Antibody substitutions against a Burkholderiales lysozyme inhibitor

The target is a Burkholderiales protein of the membrane-bound lysozyme-inhibitor of c-type lysozyme family.

Target sequence: MKASLISAACLAVAAPFATAQNKPATKPAAPAAEVTLVCEAVYLPARTTWTRTVGIAYDKKRVRAVQIDGVPVYTFAIQETMILTAVDNERIQIDTAAQTWSSDFRGQATAQGRCERQ

Starting antibody Fv, with heavy (HC) and light (LC) chains each numbered sequentially: VH: QVQLVQSGAEVKKPGASVKVSCKAFGYNFIFNQIHWVRQAPGQGLEWVGWIQPVHGTTKYAQKFQGRVTMTRDTSISTAYMELSRLRSDDTAVYYCARPRKPDNGIKFDVWGQGTMVTVSS VL: DIQMTQSPSSVSASVGDRVTIACRASQDIWKYLNWYQQRPGKAPQLLIYAASTLKSGVPSRFSGSGSGTDFTLTINSLQPEDFATYYCQQTFDDPFTFGGGTKLEIK

Backbone model:
Amino acid sequence: MKASLISAACLAVAAPFATAQNKPATKPAAPAAEVTLVCEAVYLPARTTWTRTVGIAYDKKRVRAVQIDGVPVYTFAIQETMILTAVDNERIQIDTAAQTWSSDFRGQATAQGRCERQ
Amino acid sequence: QVQLVQSGAEVKKPGASVKVSCKAFGYNFIFNQIHWVRQAPGQGLEWVGWIQPVHGTTKYAQKFQGRVTMTRDTSISTAYMELSRLRSDDTAVYYCARPRKPDNGIKFDVWGQGTMVTVSS
Amino acid sequence: DIQMTQSPSSVSASVGDRVTIACRASQDIWKYLNWYQQRPGKAPQLLIYAASTLKSGVPSRFSGSGSGTDFTLTINSLQPEDFATYYCQQTFDDPFTFGGGTKLEIK
Repeated sequence: MKASLISAACLAVAAPFATAQNKPATKPAAPAAEVTLVCEAVYLPARTTWTRTVGIAYDKKRVRAVQIDGVPVYTFAIQETMILTAVDNERIQIDTAAQTWSSDFRGQATAQGRCERQ
Repeated sequence: QVQLVQSGAEVKKPGASVKVSCKAFGYNFIFNQIHWVRQAPGQGLEWVGWIQPVHGTTKYAQKFQGRVTMTRDTSISTAYMELSRLRSDDTAVYYCARPRKPDNGIKFDVWGQGTMVTVSS
Repeated sequence: DIQMTQSPSSVSASVGDRVTIACRASQDIWKYLNWYQQRPGKAPQLLIYAASTLKSGVPSRFSGSGSGTDFTLTINSLQPEDFATYYCQQTFDDPFTFGGGTKLEIK
């Protein structure tokens, strides 16, 4: 219940980073993802493709938990169909409706890709 | 913690095939590529190809196209490289390696111990 | 394919010396270059990635520089454990090719 309110209130934040109210992630067993997007992201300027995965768990119709590459992310924001988060200096945007991935490493690298729901 | 453990040494005759295994420990195998690199005795390192375990997608260096097949078994976190129609110049140590996803470059910081494949008549 | 040319192919040096190893790419690879140390009978060990970023735990006497096509590994104040073969590798585009190696031998 509390996480749903926090996620809904984070719309319109300019930066893709969401802030966690509590301590950094400890590695508990993550809740099983209800939806998995598998994204083929092309990183530039290195012309390499990496498979990235997004796991999404819902409480009713609200996003309750997000995993990136099977690892829980405890800070994220929801903006309409977008999930905004960050992992290890990579700022990540996932559009669940358009099924797209975009991310950047603070200007050192950028990625764009399409996702398929599994 | 994070470790790649490869199968033991193989001795093969020309024309045969060899299948080398690489078992992953300490990380989520399905979400990370496995690359294969070989090294002939007294020679340098040569990239062979990669496999992405989540879908089994592969890419091979042109030199090996048509002779190499990379597969995986996700239930046991194991990647395989099979090389067919072996020649004596395929004698090498074969390594598997896991790169980390890009952040400030691609880090090939985890390598298997290597598998010696000897091709001799 | 991107060719990586490493020089010299071998170098003799003494403990305490400074050694510089060069690596040239056949095209612009930006900063996408790794350096490895390989001791006989062992797998390569990553020293430097992204041209100049030291892997955690690698001694500060190792440094990397360059971008584009010309790259350098420098080892300051050689130690006995540094006598090994060194490889560069481009990670810009597959096949992720290696340089031919530089064998660092004790004088």

All structures and binding changes described here are computed predictions, not experimental observations.

1. What does HC P102L do in CDR-H3? It scores below the parent sequence, the best design so far. The proline only grazes target F105, and the leucine variant has no reliably predicted pose, so contacts cannot explain the drop. Proline's rigid ring may help shape the loop.

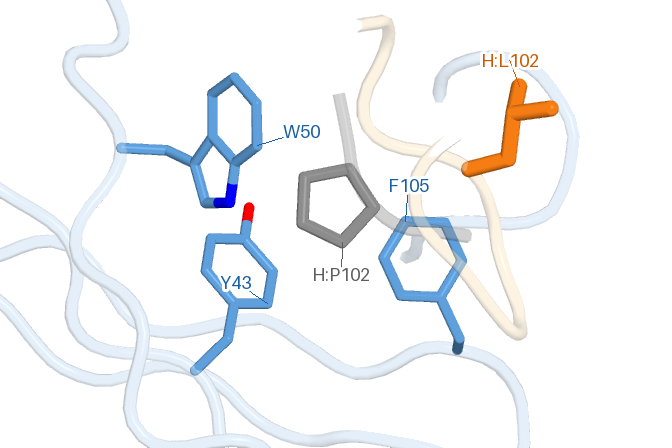
HC P102L near target Y43, W50 and F105, with the old side chain gray, the new one orange and target residues blue. Dashes in these pictures mark polar contacts in a single prediction; a bond that most other predictions lack is treated as absent in the text.

2. How does HC P99V, in the same loop, compare? It scores about level with the parent sequence and is not kept. Valine rests against target W50 as proline does, suggesting that either small nonpolar side chain suits the indole ring. Nearby, HC Q52 gains contact with target W50 while HC I106 loses it.

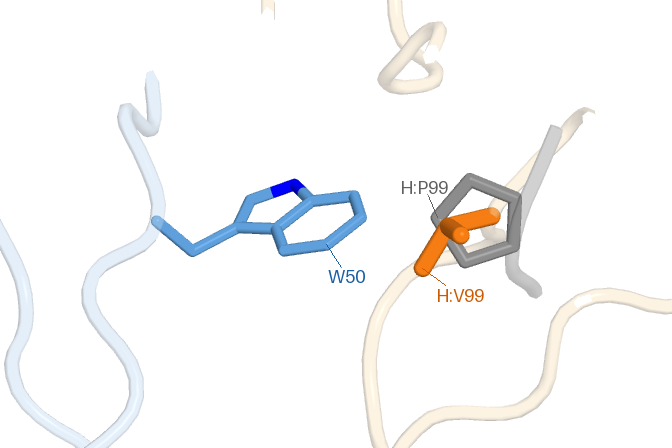
HC P99V beside target W50, with the old binder laid onto the new pose.

3. What about HC H55T in CDR-H2? This trial scores far above the parent sequence and replaces it. Histidine brushes target V38 and E40, and threonine does likewise while just reaching target T51. Such light contacts hardly explain so large a gain, though a smaller polar side chain may fit more easily against these strands.

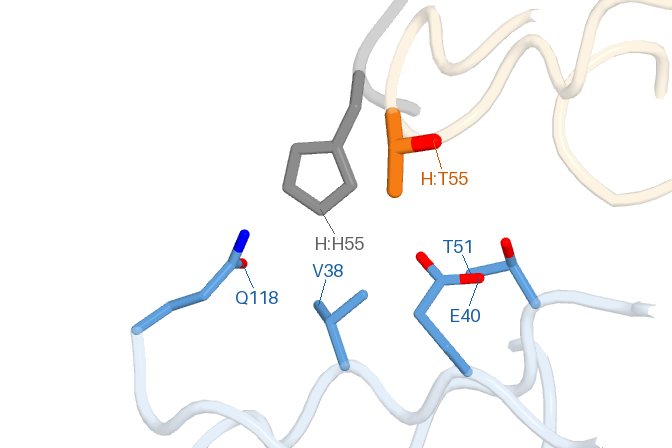
HC H55T with target V38, E40, T51 and Q118.

4. Does adding a hydroxyl in CDR-H1, with HC F31Y, matter? The variant scores above the parent sequence and is carried forward. Both rings lie against target T53, D69 and G70. Tyrosine may better suit this polar patch, although no new hydrogen bond appears.

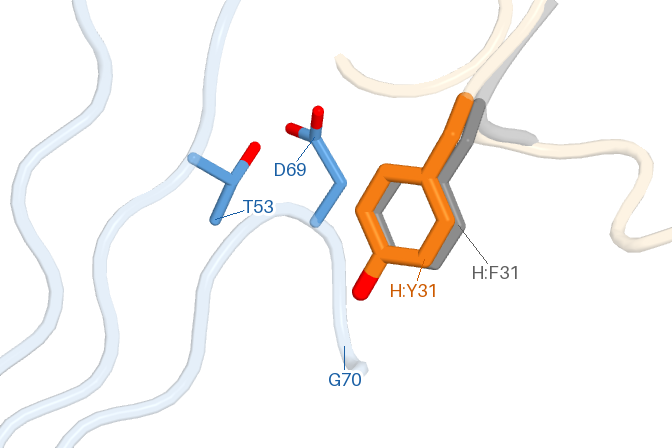
HC F31Y with target T53, D69 and G70.

5. What happens when HC Y31F is paired with HC V54L? The pair roughly ties with the parent sequence, which stays. The ring at HC 31 keeps its neighbors, leucine in CDR-H2 meets target V38 where valine meets T51, and HC K101 loses a salt bridge to target D88. Leucine may offset the loss of tyrosine, but it is never tested alone.

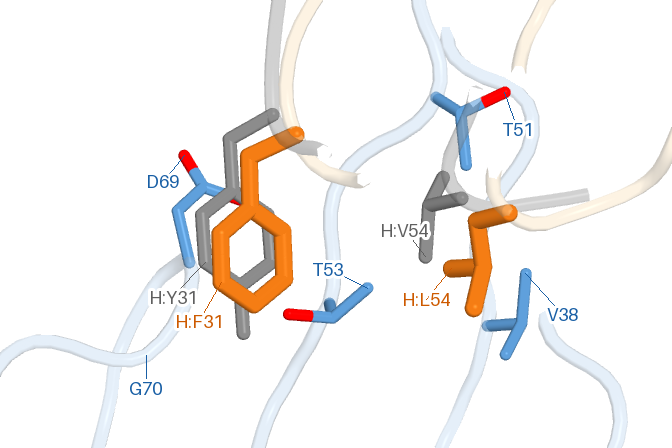
HC Y31F and HC V54L with target V38, T51, T53, D69 and G70.

6. How does HC T55H fare with tyrosine now at HC 31? It scores far below the parent sequence. Histidine presses against target V38 and hydrogen-bonds to Q118, but HC V54 loses target T51 and HC N32 loses target W50. The larger ring may make its own contacts at the expense of others, consistent with trial 3.

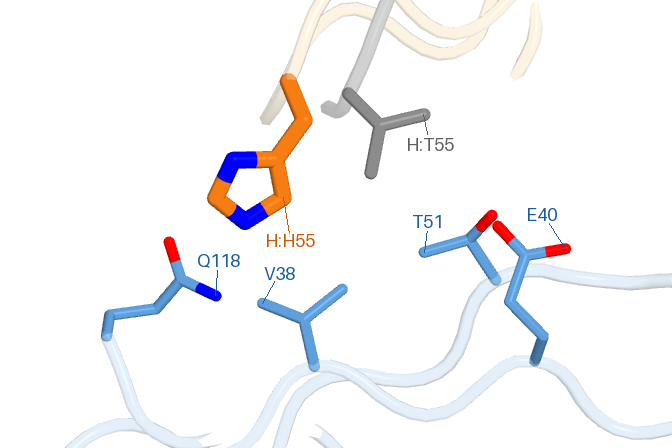
HC T55H with target V38, E40, T51 and Q118.

7. What is the effect of LC Y32L in CDR-L1? The substitution scores far below the parent sequence. Tyrosine covers P45 and A46 in a target loop, whereas leucine reaches only A46. Aromatic faces often stack well on proline, so losing that pairing is a plausible cause.

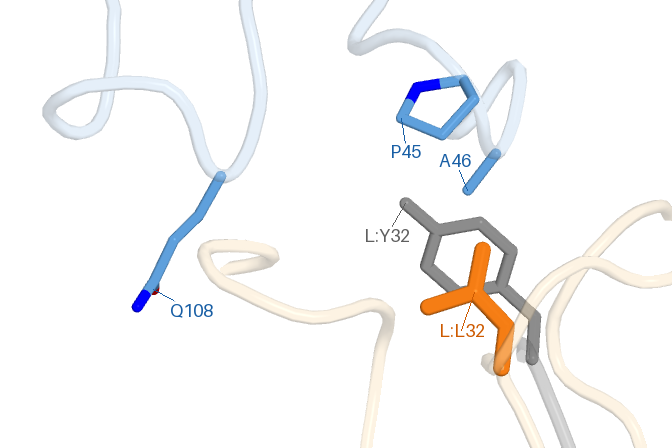
LC Y32L with target P45, A46 and Q108.

8. What does a larger side chain, HC I106W, do in CDR-H3? The result is far below the parent sequence. Isoleucine sits against target W50. Tryptophan keeps that contact and adds target T48, but HC K101 parts from target F105. The bulky indole may disturb how the rest of the loop settles.

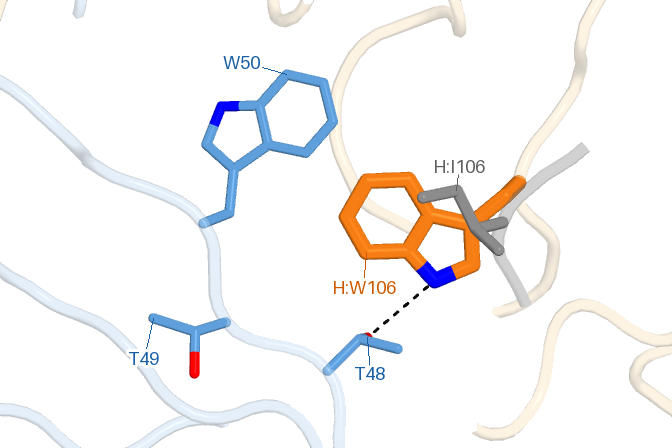
HC I106W with target T48, T49 and W50.

9. And LC F92V, in CDR-L3? This also scores far below the parent sequence. Phenylalanine lies against target A46 and R47, and its backbone hydrogen-bonds to that of R47. Valine merely skims target P45, A46 and R47, without the bond, and is probably too short to cover this loop.

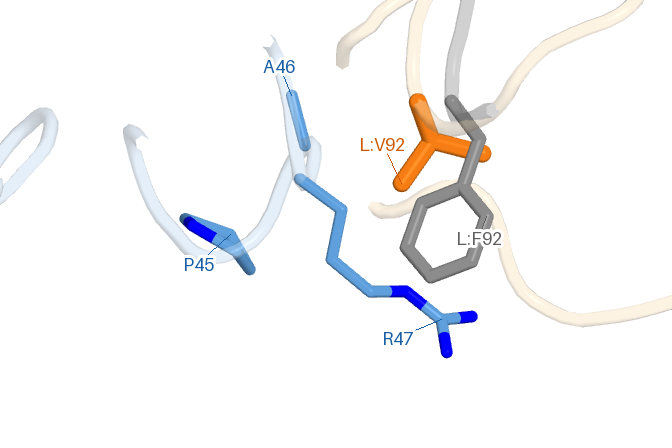
LC F92V with target P45, A46 and R47.

10. How do HC P99A and HC N104P behave together in CDR-H3? They score above the parent sequence, and both are kept. Alanine preserves proline's contact with target W50. At HC 104, an asparagine that scarcely reaches target Q108 gives way to a proline nestled against target F105 and A109. That nonpolar contact or a change in loop shape could help, but neither substitution can be credited alone.

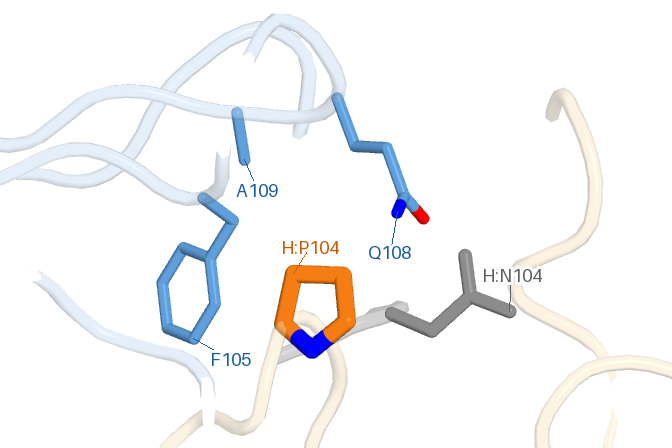
HC N104P with target F105, Q108 and A109.

11. What comes of enlarging the CDR-H1 ring with HC Y31W? It scores below the parent sequence. Tryptophan meets target T53, D69 and G70 just as tyrosine does, while HC Q52 loses its hydrogen bond to the backbone of target T51. The extra bulk may shift the neighboring CDR-H2 against the target.

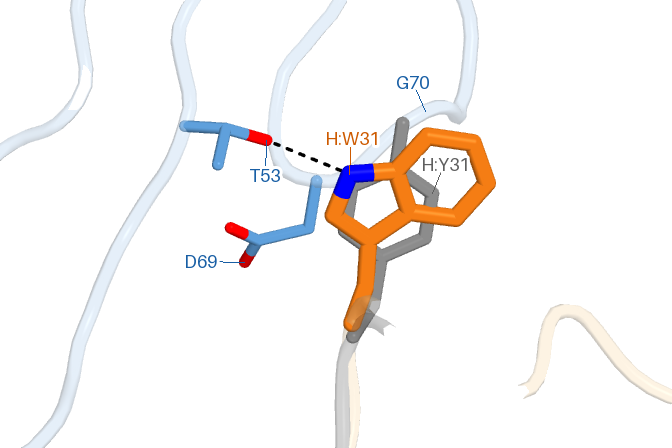
HC Y31W with target T53, D69 and G70.

12. What if HC K101F trades a CDR-H3 charge for a ring? The variant lands far below the parent sequence. Lysine lies along target W50 and forms a salt bridge with D88, despite the target's positive R52 nearby. Phenylalanine contacts target Y43, W50, R52 and F105 but cannot form the bridge, and HC P102 loses target Y43 and W50. The added packing apparently fails to repay those losses.

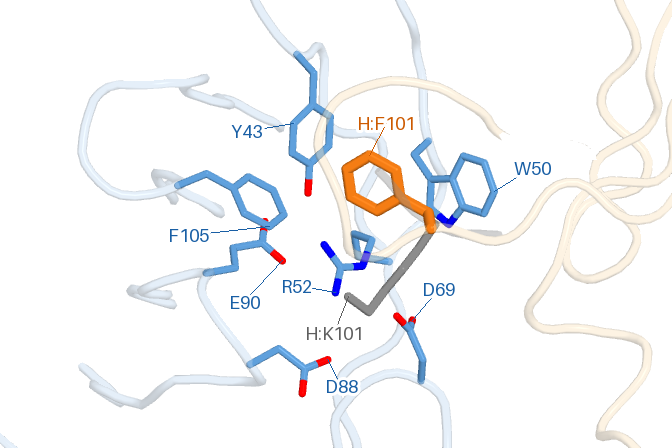
HC K101F with target residues including Y43, W50, R52, D88 and F105.

13. Where does HC N32I combined with LC F92V fall? It scores below the parent sequence. HC 32, in CDR-H1, only brushes target W50 with either side chain. The LC valine keeps the backbone hydrogen bond to target R47 this time but loses phenylalanine's packing against P45 and A46. Together with trial 9, this suggests that the ring itself matters. The milder drop cannot be assigned to isoleucine, since the parent sequence has also changed.

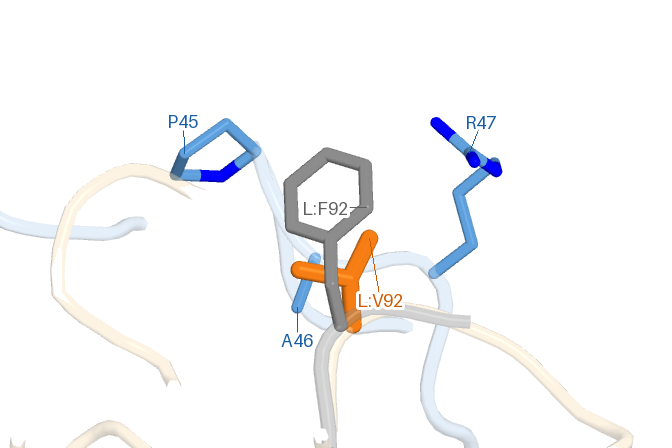
LC F92V beside target P45, A46 and R47.

14. What do HC N32Y and LC D93E do together? They score about even with the parent sequence, and neither is kept. Tyrosine, like asparagine, makes only glancing contact with target W50. In CDR-L3, the longer glutamate forms a salt bridge with target R47, which aspartate hardly reaches. The cost of taking water away from those charges may cancel the benefit, though this pair does not isolate it.

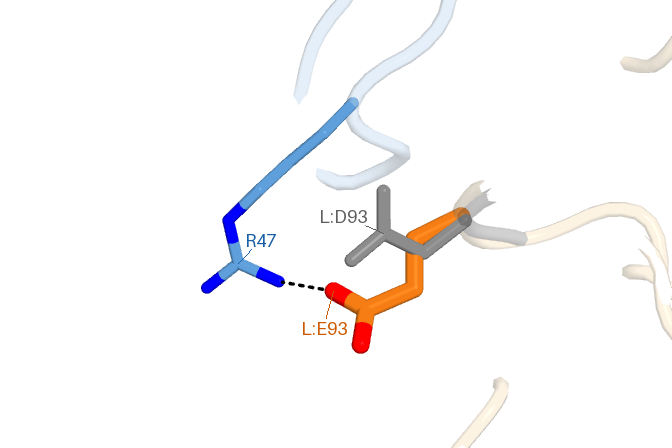
LC D93E with target R47.

The best design comes from trial 10 and carries HC F31Y, H55T, P99A and N104P. It scores far above the starting antibody, and its interface is predicted with confidence.

Final sequence: VH: QVQLVQSGAEVKKPGASVKVSCKAFGYNFIYNQIHWVRQAPGQGLEWVGWIQPVTGTTKYAQKFQGRVTMTRDTSISTAYMELSRLRSDDTAVYYCARARKPDPGIKFDVWGQGTMVTVSS VL: DIQMTQSPSSVSASVGDRVTIACRASQDIWKYLNWYQQRPGKAPQLLIYAASTLKSGVPSRFSGSGSGTDFTLTINSLQPEDFATYYCQQTFDDPFTFGGGTKLEIK

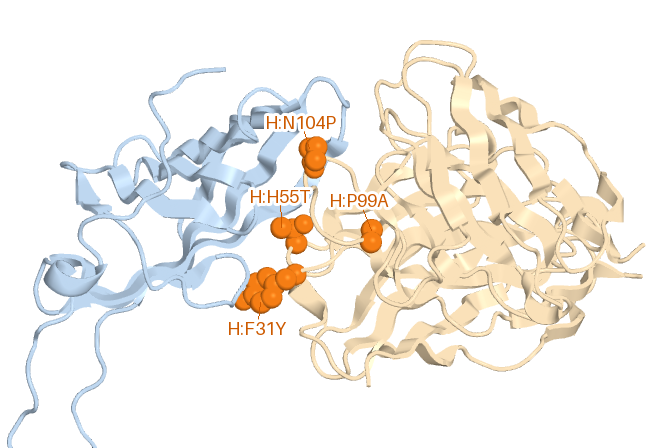
The final complex, with the target pale blue, the binder pale orange and side chains that differ from the start as orange spheres.

The predictions favor a binder that gathers CDR-H3 around target W50 and F105. That means a small nonpolar residue at HC 99, lysine at HC 101 to pair with target D88, proline at HC 102 and isoleucine at HC 106. Proline at HC 104 is favored in combination with alanine at HC 99. HC Q33 and Q52, never varied here, hydrogen-bond to the backbone of target T49 and T51.

Around that core, the predictions prefer tyrosine at HC 31 against target T53, D69 and G70, a compact threonine at HC 55, and aromatic rings at LC 32 and LC 92 against the target loop from P45 to R47. They disfavor histidine at HC 55, tryptophan at HC 31 or HC 106, phenylalanine at HC 101, leucine at HC 102, and smaller aliphatic replacements for those LC rings. Extra contact from a bulkier side chain is a poor guide to predicted binding here, because it often comes with contacts lost elsewhere.